Designing a minibinder against an NR LBD domain-containing protein

The surface covered by this binder is mostly helical, a stretch of hydrophobic side chains bordered by loops and charged residues. It belongs to an NR LBD domain-containing protein from Strongyloidea.

Target sequence: MLYPLNFTSIRHVLEDPSVLDGKRTEMRYDSFREVEPSELQAIAHRNLISAIDWVDHLFDIMDIQNLDDKIATVKHCFAPLMVFCFSVITAKNTNKHDIVTLCNYGYVRRDCDVRWNEPYHFGNRLAERALDELISPFRRMNIKEEEAALMKAIIIANPCKLSGLPT

The starting binder, 66 residues in three helices: MSKREEIKEEFKEMSKNGELVVELIDQLYEVRGEDDDDTVEALMITLQIAYEDRDAIIKSFGPYLK

Structure prediction before any mutation:
Amino acid sequence: MLYPLNFTSIRHVLEDPSVLDGKRTEMRYDSFREVEPSELQAIAHRNLISAIDWVDHLFDIMDIQNLDDKIATVKHCFAPLMVFCFSVITAKNTNKHDIVTLCNYGYVRRDCDVRWNEPYHFGNRLAERALDELISPFRRMNIKEEEAALMKAIIIANPCKLSGLPT
Amino acid sequence: MSKREEIKEEFKEMSKNGELVVELIDQLYEVRGEDDDDTVEALMITLQIAYEDRDAIIKSFGPYLK
Repeated sequence: MLYPLNFTSIRHVLEDPSVLDGKRTEMRYDSFREVEPSELQAIAHRNLISAIDWVDHLFDIMDIQNLDDKIATVKHCFAPLMVFCFSVITAKNTNKHDIVTLCNYGYVRRDCDVRWNEPYHFGNRLAERALDELISPFRRMNIKEEEAALMKAIIIANPCKLSGLPT
Repeated sequence: MSKREEIKEEFKEMSKNGELVVELIDQLYEVRGEDDDDTVEALMITLQIAYEDRDAIIKSFGPYLK
């Protein structure tokens, strides 16, 4: 039996977006509840739906119809796109220096990796690094929605030869 | 070479789809300000950092990306 993406592969969704009818729930960032690690699957799934839609839309604008390229692009860009989106939304929706807002009314704390004592969840100081290296600059720059959309498009264009690049 | 052209060349070389990236950088300048090299460069650096953080995301969410 196939198992999540909830009985639907990325290919299936791209071939027929209506299979996700009713599953594009509003992504809410008014965050009053700390996320538990057990919720990360649902958060990832909702963000993956958004990434699929973004890639599909961008390829449509570029008049690129190769389905295998779309699938590969979704898989490659999901992680950086998710980090970027969390960071922009956090920067625009709160001034708190110790939380990262997620899409389901939840947040994680700057030190959640230590508090959770889990090697996989928000490891490598992800929340702390996002706050200091992405969210703080986005606040200083007063990043706008138009700029965020262009940055998402650049992420999907896959400038992924970045190992060793100076900061 | 202008700073704008330096930014475009640097990210073009690093990108799989470099010609598209150059066009999108030009659109960033249009939205932010045609002379605002400092802000455009800072935005492009945040992109780099987002890519560096992807390993932590893959570890956290990896089973759901297959």

Every structure and binding outcome here is computed, not measured. Each round alters the reference, the best design so far. Changed residues always belong to the binder, and the partners they touch to the target.

Would Phe61Lys+Leu65Met tighten or loosen the grip? Phe61 rests against target Leu40, Ala44, Met82 and Phe122, and Leu65 against Phe78. Loosen it, the prediction says. Lys61 only grazes Tyr120 and Met65 only Ile10, so lost hydrophobic packing is the likely cause.

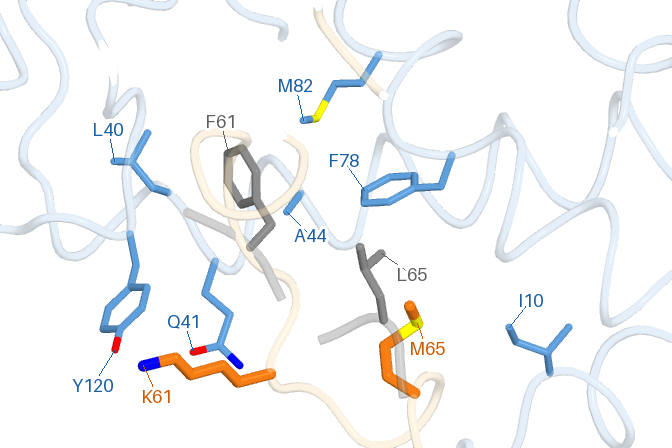
Phe61Lys+Leu65Met near target Leu40, Phe78 and Met82, with old side chains gray, new ones orange and target residues blue. In every panel, a dashed line is a polar contact in that particular model; the discussion ignores those that don't recur across predictions.

What affinity change is expected for Lys59Arg+Tyr64Met, where Lys59 brushes target Tyr120 and Tyr64 touches Gln41? None to speak of. Arg59 remains peripheral, while Met64 adds packing with Leu40 and Ala44 and a backbone hydrogen bond to His45, without evident benefit.

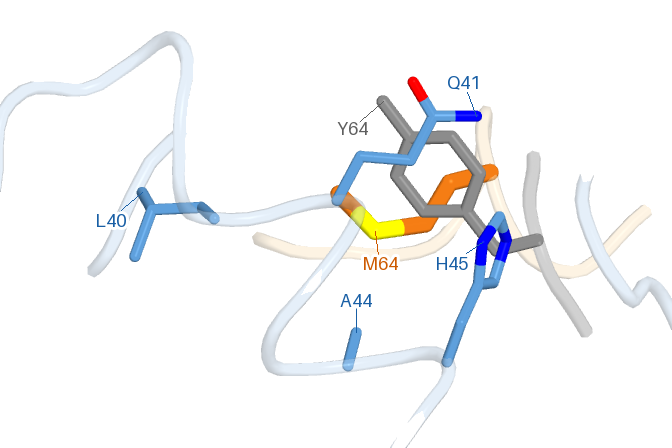
Tyr64Met beside target Leu40, Gln41, Ala44 and His45.

Is the binder improved by Arg32Asn+Tyr51Phe? Arg32 forms a salt bridge with target Glu147 and hydrogen-bonds to Met141's backbone; Tyr51 lies against Pro80 and bonds to Ile155's backbone. It appears not; predicted binding worsens. Asn32 hardly reaches Glu147, and Phe51 still packs but lacks the bonding hydroxyl. Either polar loss could be responsible.

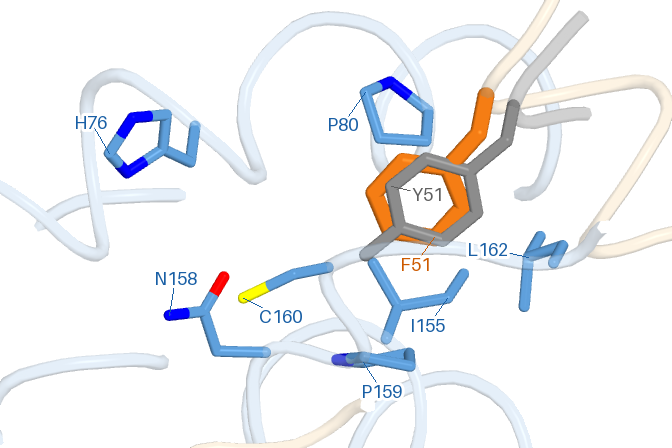
Tyr51Phe among target Pro80, Ile155, Pro159 and Leu162.

Is Arg32Phe+Phe61Leu a gain, loss or wash, given that it removes the bridge to target Glu147 and the ring beside Met82? A large predicted loss. No reliable bound arrangement emerges, so contacts cannot tell us why.

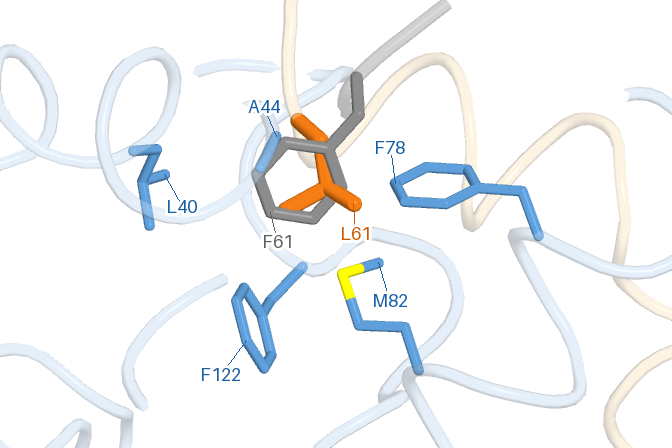
Phe61Leu with target Leu40, Ala44, Met82 and Phe122.

Would Ala50Gly+Ala56Ser strengthen or weaken the hold? Ala50 skims target Pro80, Val83 and Leu134, and Ala56 touches Leu126. Strengthen it, in the model, and this becomes the reference. The binder shifts, and Ser56 hydrogen-bonds to the backbone of Tyr120 and Gly123. A hydroxyl plausibly suits that loop, and glycine may let helix 3 settle differently, but neither change is tested alone.

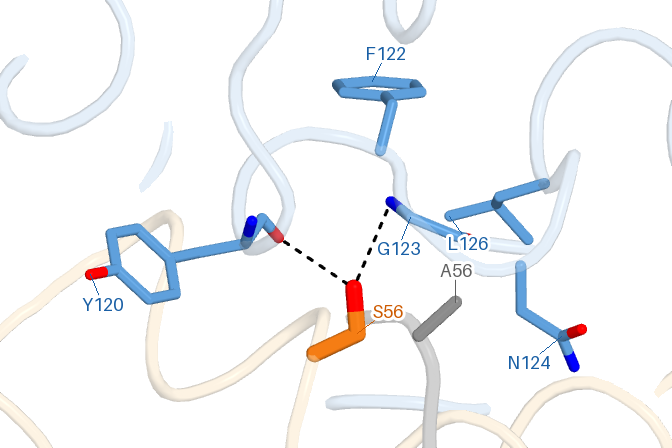
Ala56Ser beside target Tyr120, Gly123 and Leu126.

How is affinity expected to respond to Ser15Met+Leu28Gln+Ile49Met+Phe61Ser? Ser15 hydrogen-bonds to target Asn158, Leu28 meets Leu150, Met151 and Ile154, Ile49 meets Val83 and Leu134, and Phe61 covers Ala44, Phe78 and Met82. With a large decrease. Met15 touches Pro159 and Met49 spreads further, but Gln28 trades Ile154 for a bond to Glu147, and Ser61 retains only Phe78. Polar groups on hydrophobic patches probably outweigh any added packing.

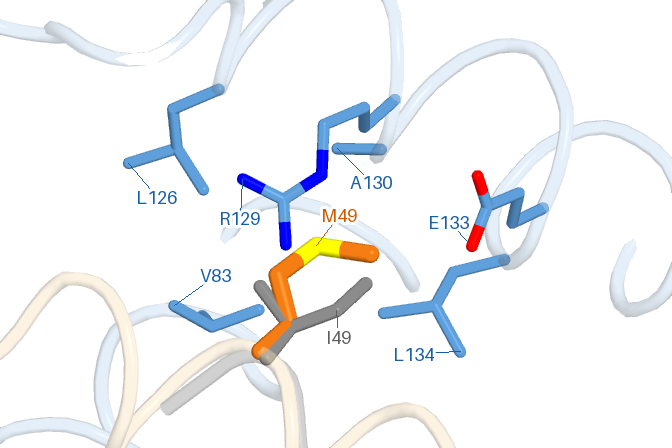
Ile49Met among target Val83, Leu126, Arg129 and Leu134.

Does Val21Lys+Tyr64Ile improve the binder, where Val21 touches target Ala157 and Asn158, and Tyr64 touches Asn6 and Gln41? Apparently not; modelled binding is far worse. Lys21 keeps the same neighbours, while Ile64 moves to Leu5, His45 and Leu48. Partly burying a charge may be costly, though the contacts do not settle it.

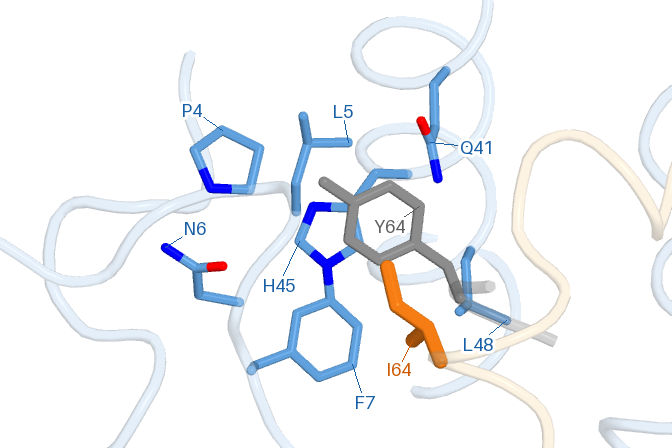
Tyr64Ile near target Leu5, Gln41, His45 and Leu48.

Gain, loss or wash for Ser15Phe+Gln27Glu+Asp38Asn+Lys66Gln? Ser15 bonds to target Asn158 and Gln27 touches Leu150, while Asp38 grazes Met141 and Lys66 grazes Thr8 and Lys75. A predicted wash. Phe15 covers Ile154, Ala157 and Asn158, but binder Leu20 and Val21 lose Ala157, so one set of contacts may simply replace another.

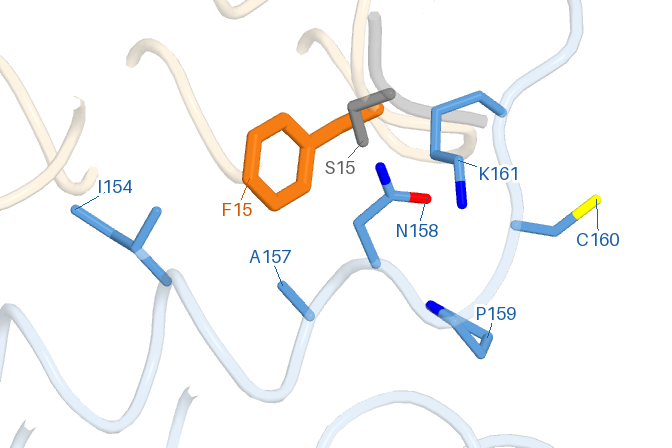
Ser15Phe beside target Ile154, Ala157 and Asn158.

Would Lys59Ile+Leu65Phe tighten or loosen the grip, with Lys59 lying on target Tyr120 and Leu65 on Phe7 and Phe78? Likely neither, by the prediction. Ile59 keeps Tyr120 and Phe65 turns to Lys75, suggesting an adaptable edge.

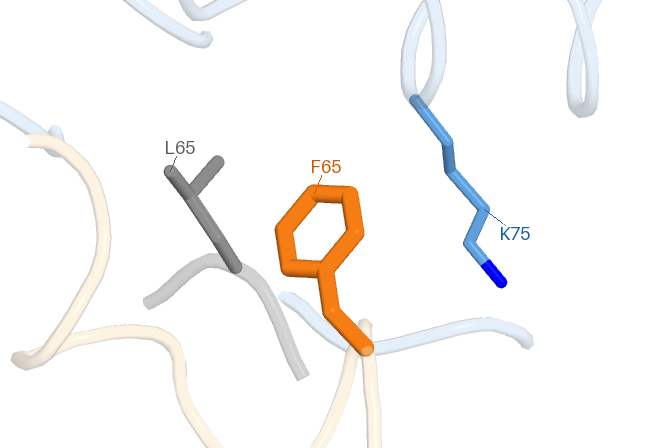
Leu65Phe near target Lys75, with the old binder laid onto the new pose.

What is the expected affinity change for Thr46Ile+Ser60Thr? Thr46 touches target Phe84, and Ser60 lies loosely near Gln41 and the Tyr120 loop. An increase, and both changes are carried forward. Ile46 reaches Pro80 and Leu134 as well as Phe84, while Thr60 makes only light contact. Replacing a hydroxyl with hydrocarbon likely suits this greasy patch, although the pair shares the credit.

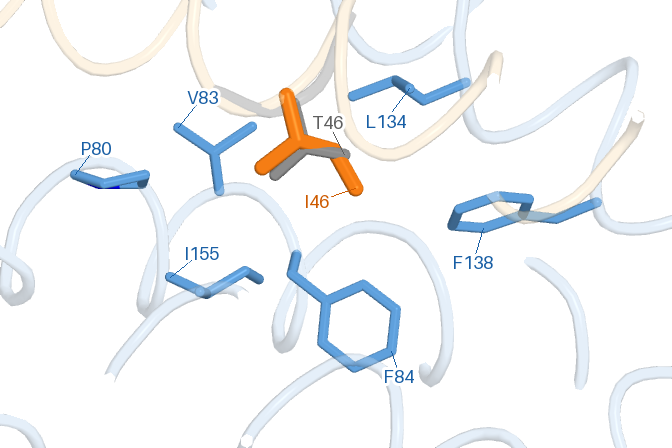
Thr46Ile among target Pro80, Phe84 and Leu134.

Is the binder helped by Leu28Ala+Val31Ile+Arg54Met+Pro63Lys? Leu28 nestles among target Glu147, Leu150, Met151 and Ile154, Val31 meets Glu146 and Glu147, Arg54 bonds to Lys75's backbone, and Pro63 has no steady partner. It appears not; predicted binding falls sharply. The binder shifts, Met54 touches Ala79 and Pro80, and Ala28 scarcely reaches Leu150. Alanine probably leaves a gap that Ile31 cannot fill.

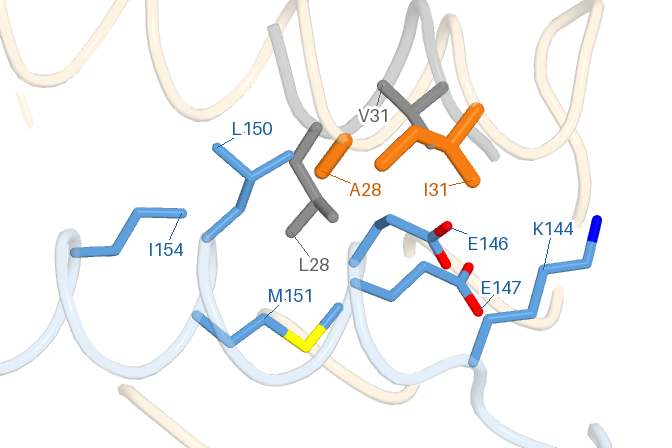
Leu28Ala+Val31Ile near target Glu147, Leu150, Met151 and Ile154.

A quick check on Ile7Leu+Lys16Glu+Arg54Gln+Tyr64Glu: gain, loss or wash? Ile7 has no steady partner, Lys16 touches target Lys161, Arg54 bonds to Lys75's backbone, and Tyr64 lies along Leu5, Thr8, His45 and Leu48. A computed gain, making this the reference. Gln54 rests on Ala79, Glu16 grazes Lys161, Glu64 disengages, and binder Asn17 gains a bond to Ala157's backbone. Less positive charge near the target's lysines may help, but no single cause is clear.

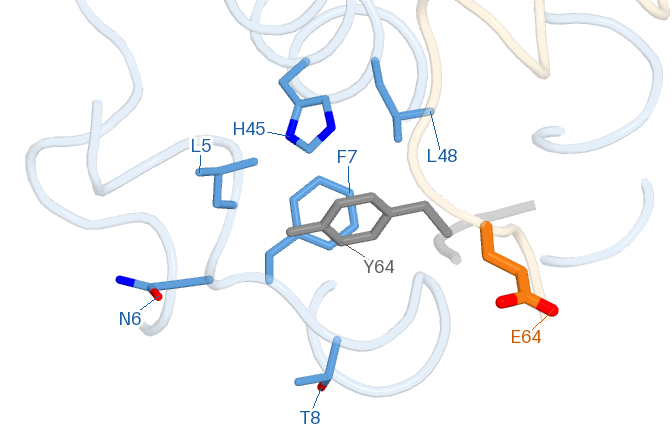
Tyr64Glu with target Leu5, Thr8, His45 and Leu48.

Would Leu24Ala+Leu47Lys+Glu52Arg+Asp53Gln tighten or loosen the hold? Leu24 covers target Ala153 and Ile154, Leu47 touches Pro80, and both acids pair with Arg129. Loosen it greatly, the model suggests. The binder shifts, Ala24 loses Ala153, Lys47 finds no steady partner, and Arg52 pairs with Glu133. Reduced packing and the lost bridges to Arg129 may both contribute.

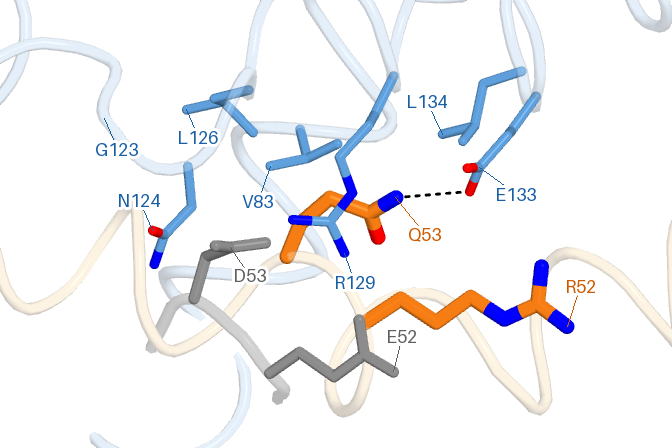
Glu52Arg+Asp53Gln near target Leu126, Arg129 and Glu133.

What should Arg32Ala+Tyr51Lys do to affinity? Arg32 holds target Met141 and Glu147, while Tyr51 touches Pro80 and bonds to Asn158. A large decrease is predicted. Ala32 touches Glu147 without a salt bridge, Lys51 has no stable contact, and binder Asp36 lies close to Glu147. Repulsion may compound the lost bonds.

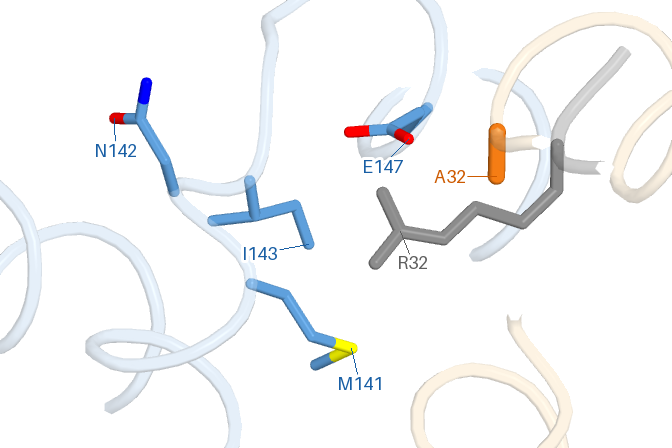
Arg32Ala beside target Met141 and Glu147.

Is the binder improved by Ile45Arg+Asp53Tyr, where Ile45 touches target Leu134 and Asp53 engages Asn124 and Arg129? It appears not; predicted binding stays about level. Arg45 pairs with Glu133 but approaches the like-charged Arg129, and Tyr53 hydrogen-bonds to Arg129 and Asn124's backbone. Gains and losses seem to cancel.

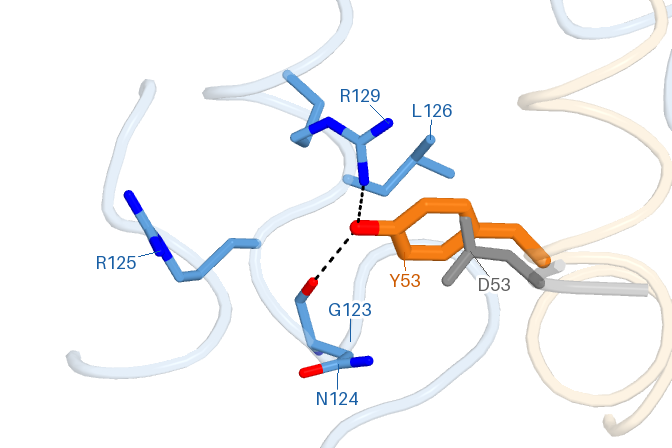
Asp53Tyr beside target Asn124, Leu126 and Arg129.

Does Gln27Met+Leu28His+Ile46Thr+Ile57Leu bring a gain, loss or wash? Gln27 and Leu28 share target Leu150, Ile46 sits by Phe84, and Ile57 meets Phe78, Ala79 and Leu126. A heavy predicted loss, with no dependable complex to inspect. Earlier designs tolerate Thr46, so it is unlikely to be the sole cause; polar His28 is one suspect.

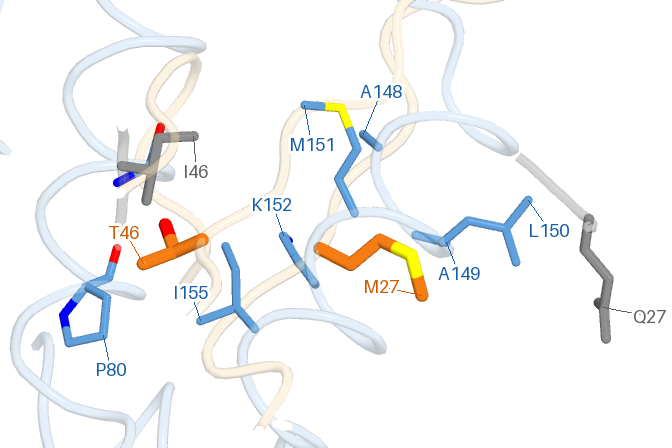
Gln27Met+Ile46Thr near target Pro80, Phe84 and Leu150, with the variant laid onto the earlier design's pose.

Would Arg4Lys+Val40Ala, at positions with no steady target contact, tighten or loosen the grip? Loosen it, as computed. Neither new residue engages the target either. Contacts rearrange elsewhere, but offer no direct explanation.

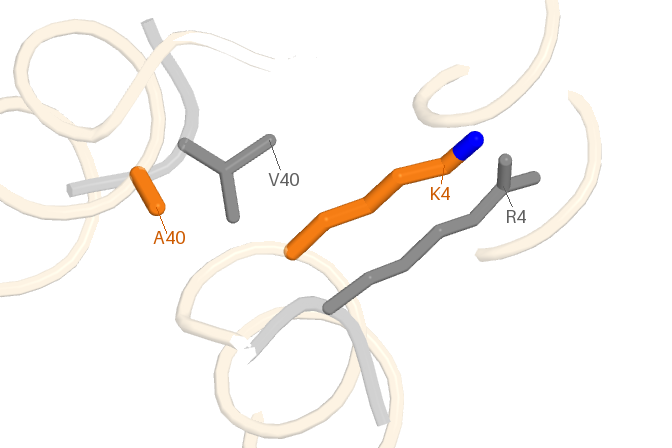
Arg4Lys+Val40Ala, with no target residue close enough to draw.

The best design overall carries Ile7Leu+Lys16Glu+Thr46Ile+Ala50Gly+Arg54Gln+Ala56Ser+Ser60Thr+Tyr64Glu. It is predicted to bind far better than the start, with a confidently modelled interface.

Its sequence: MSKREELKEEFKEMSENGELVVELIDQLYEVRGEDDDDTVEALMIILQIGYEDQDSIIKTFGPELK

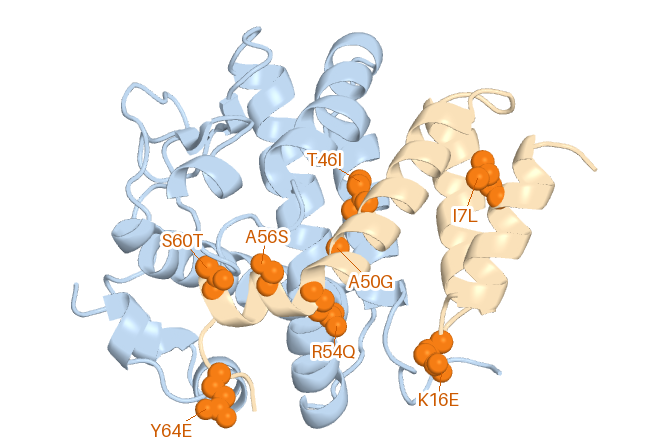
The whole final complex, target pale blue and binder pale orange, with side chains that differ from the start as orange spheres.

The predictions favor a hydrophobic face along binder helices 2 and 3: Leu24, Leu28 and Leu43 around target Ile154, Ile46 against target Pro80, Phe84 and Leu134, and Ile57 and aromatic Phe61 along the target helix bearing Phe78 and Met82.

Around that face, they favor matched polar groups: binder Arg32 for target Glu147 and Met141's backbone, Tyr51 for target Asn158, acids at binder positions 52 and 53 for target Arg129, and small hydroxyl residues at 56 and 60 for the target's Tyr120 loop. Tyrosine also appears workable at binder position 53, and positions 59 and 64 accept varied side chains.

They disfavor variants that shrink binder Leu28 or make it polar, replace Arg32, Tyr51 or Phe61, or put lysine at hydrophobic positions 21 or 47. Because every round combines changes, these individual preferences remain inferences, best supported where different replacements at one position point the same way.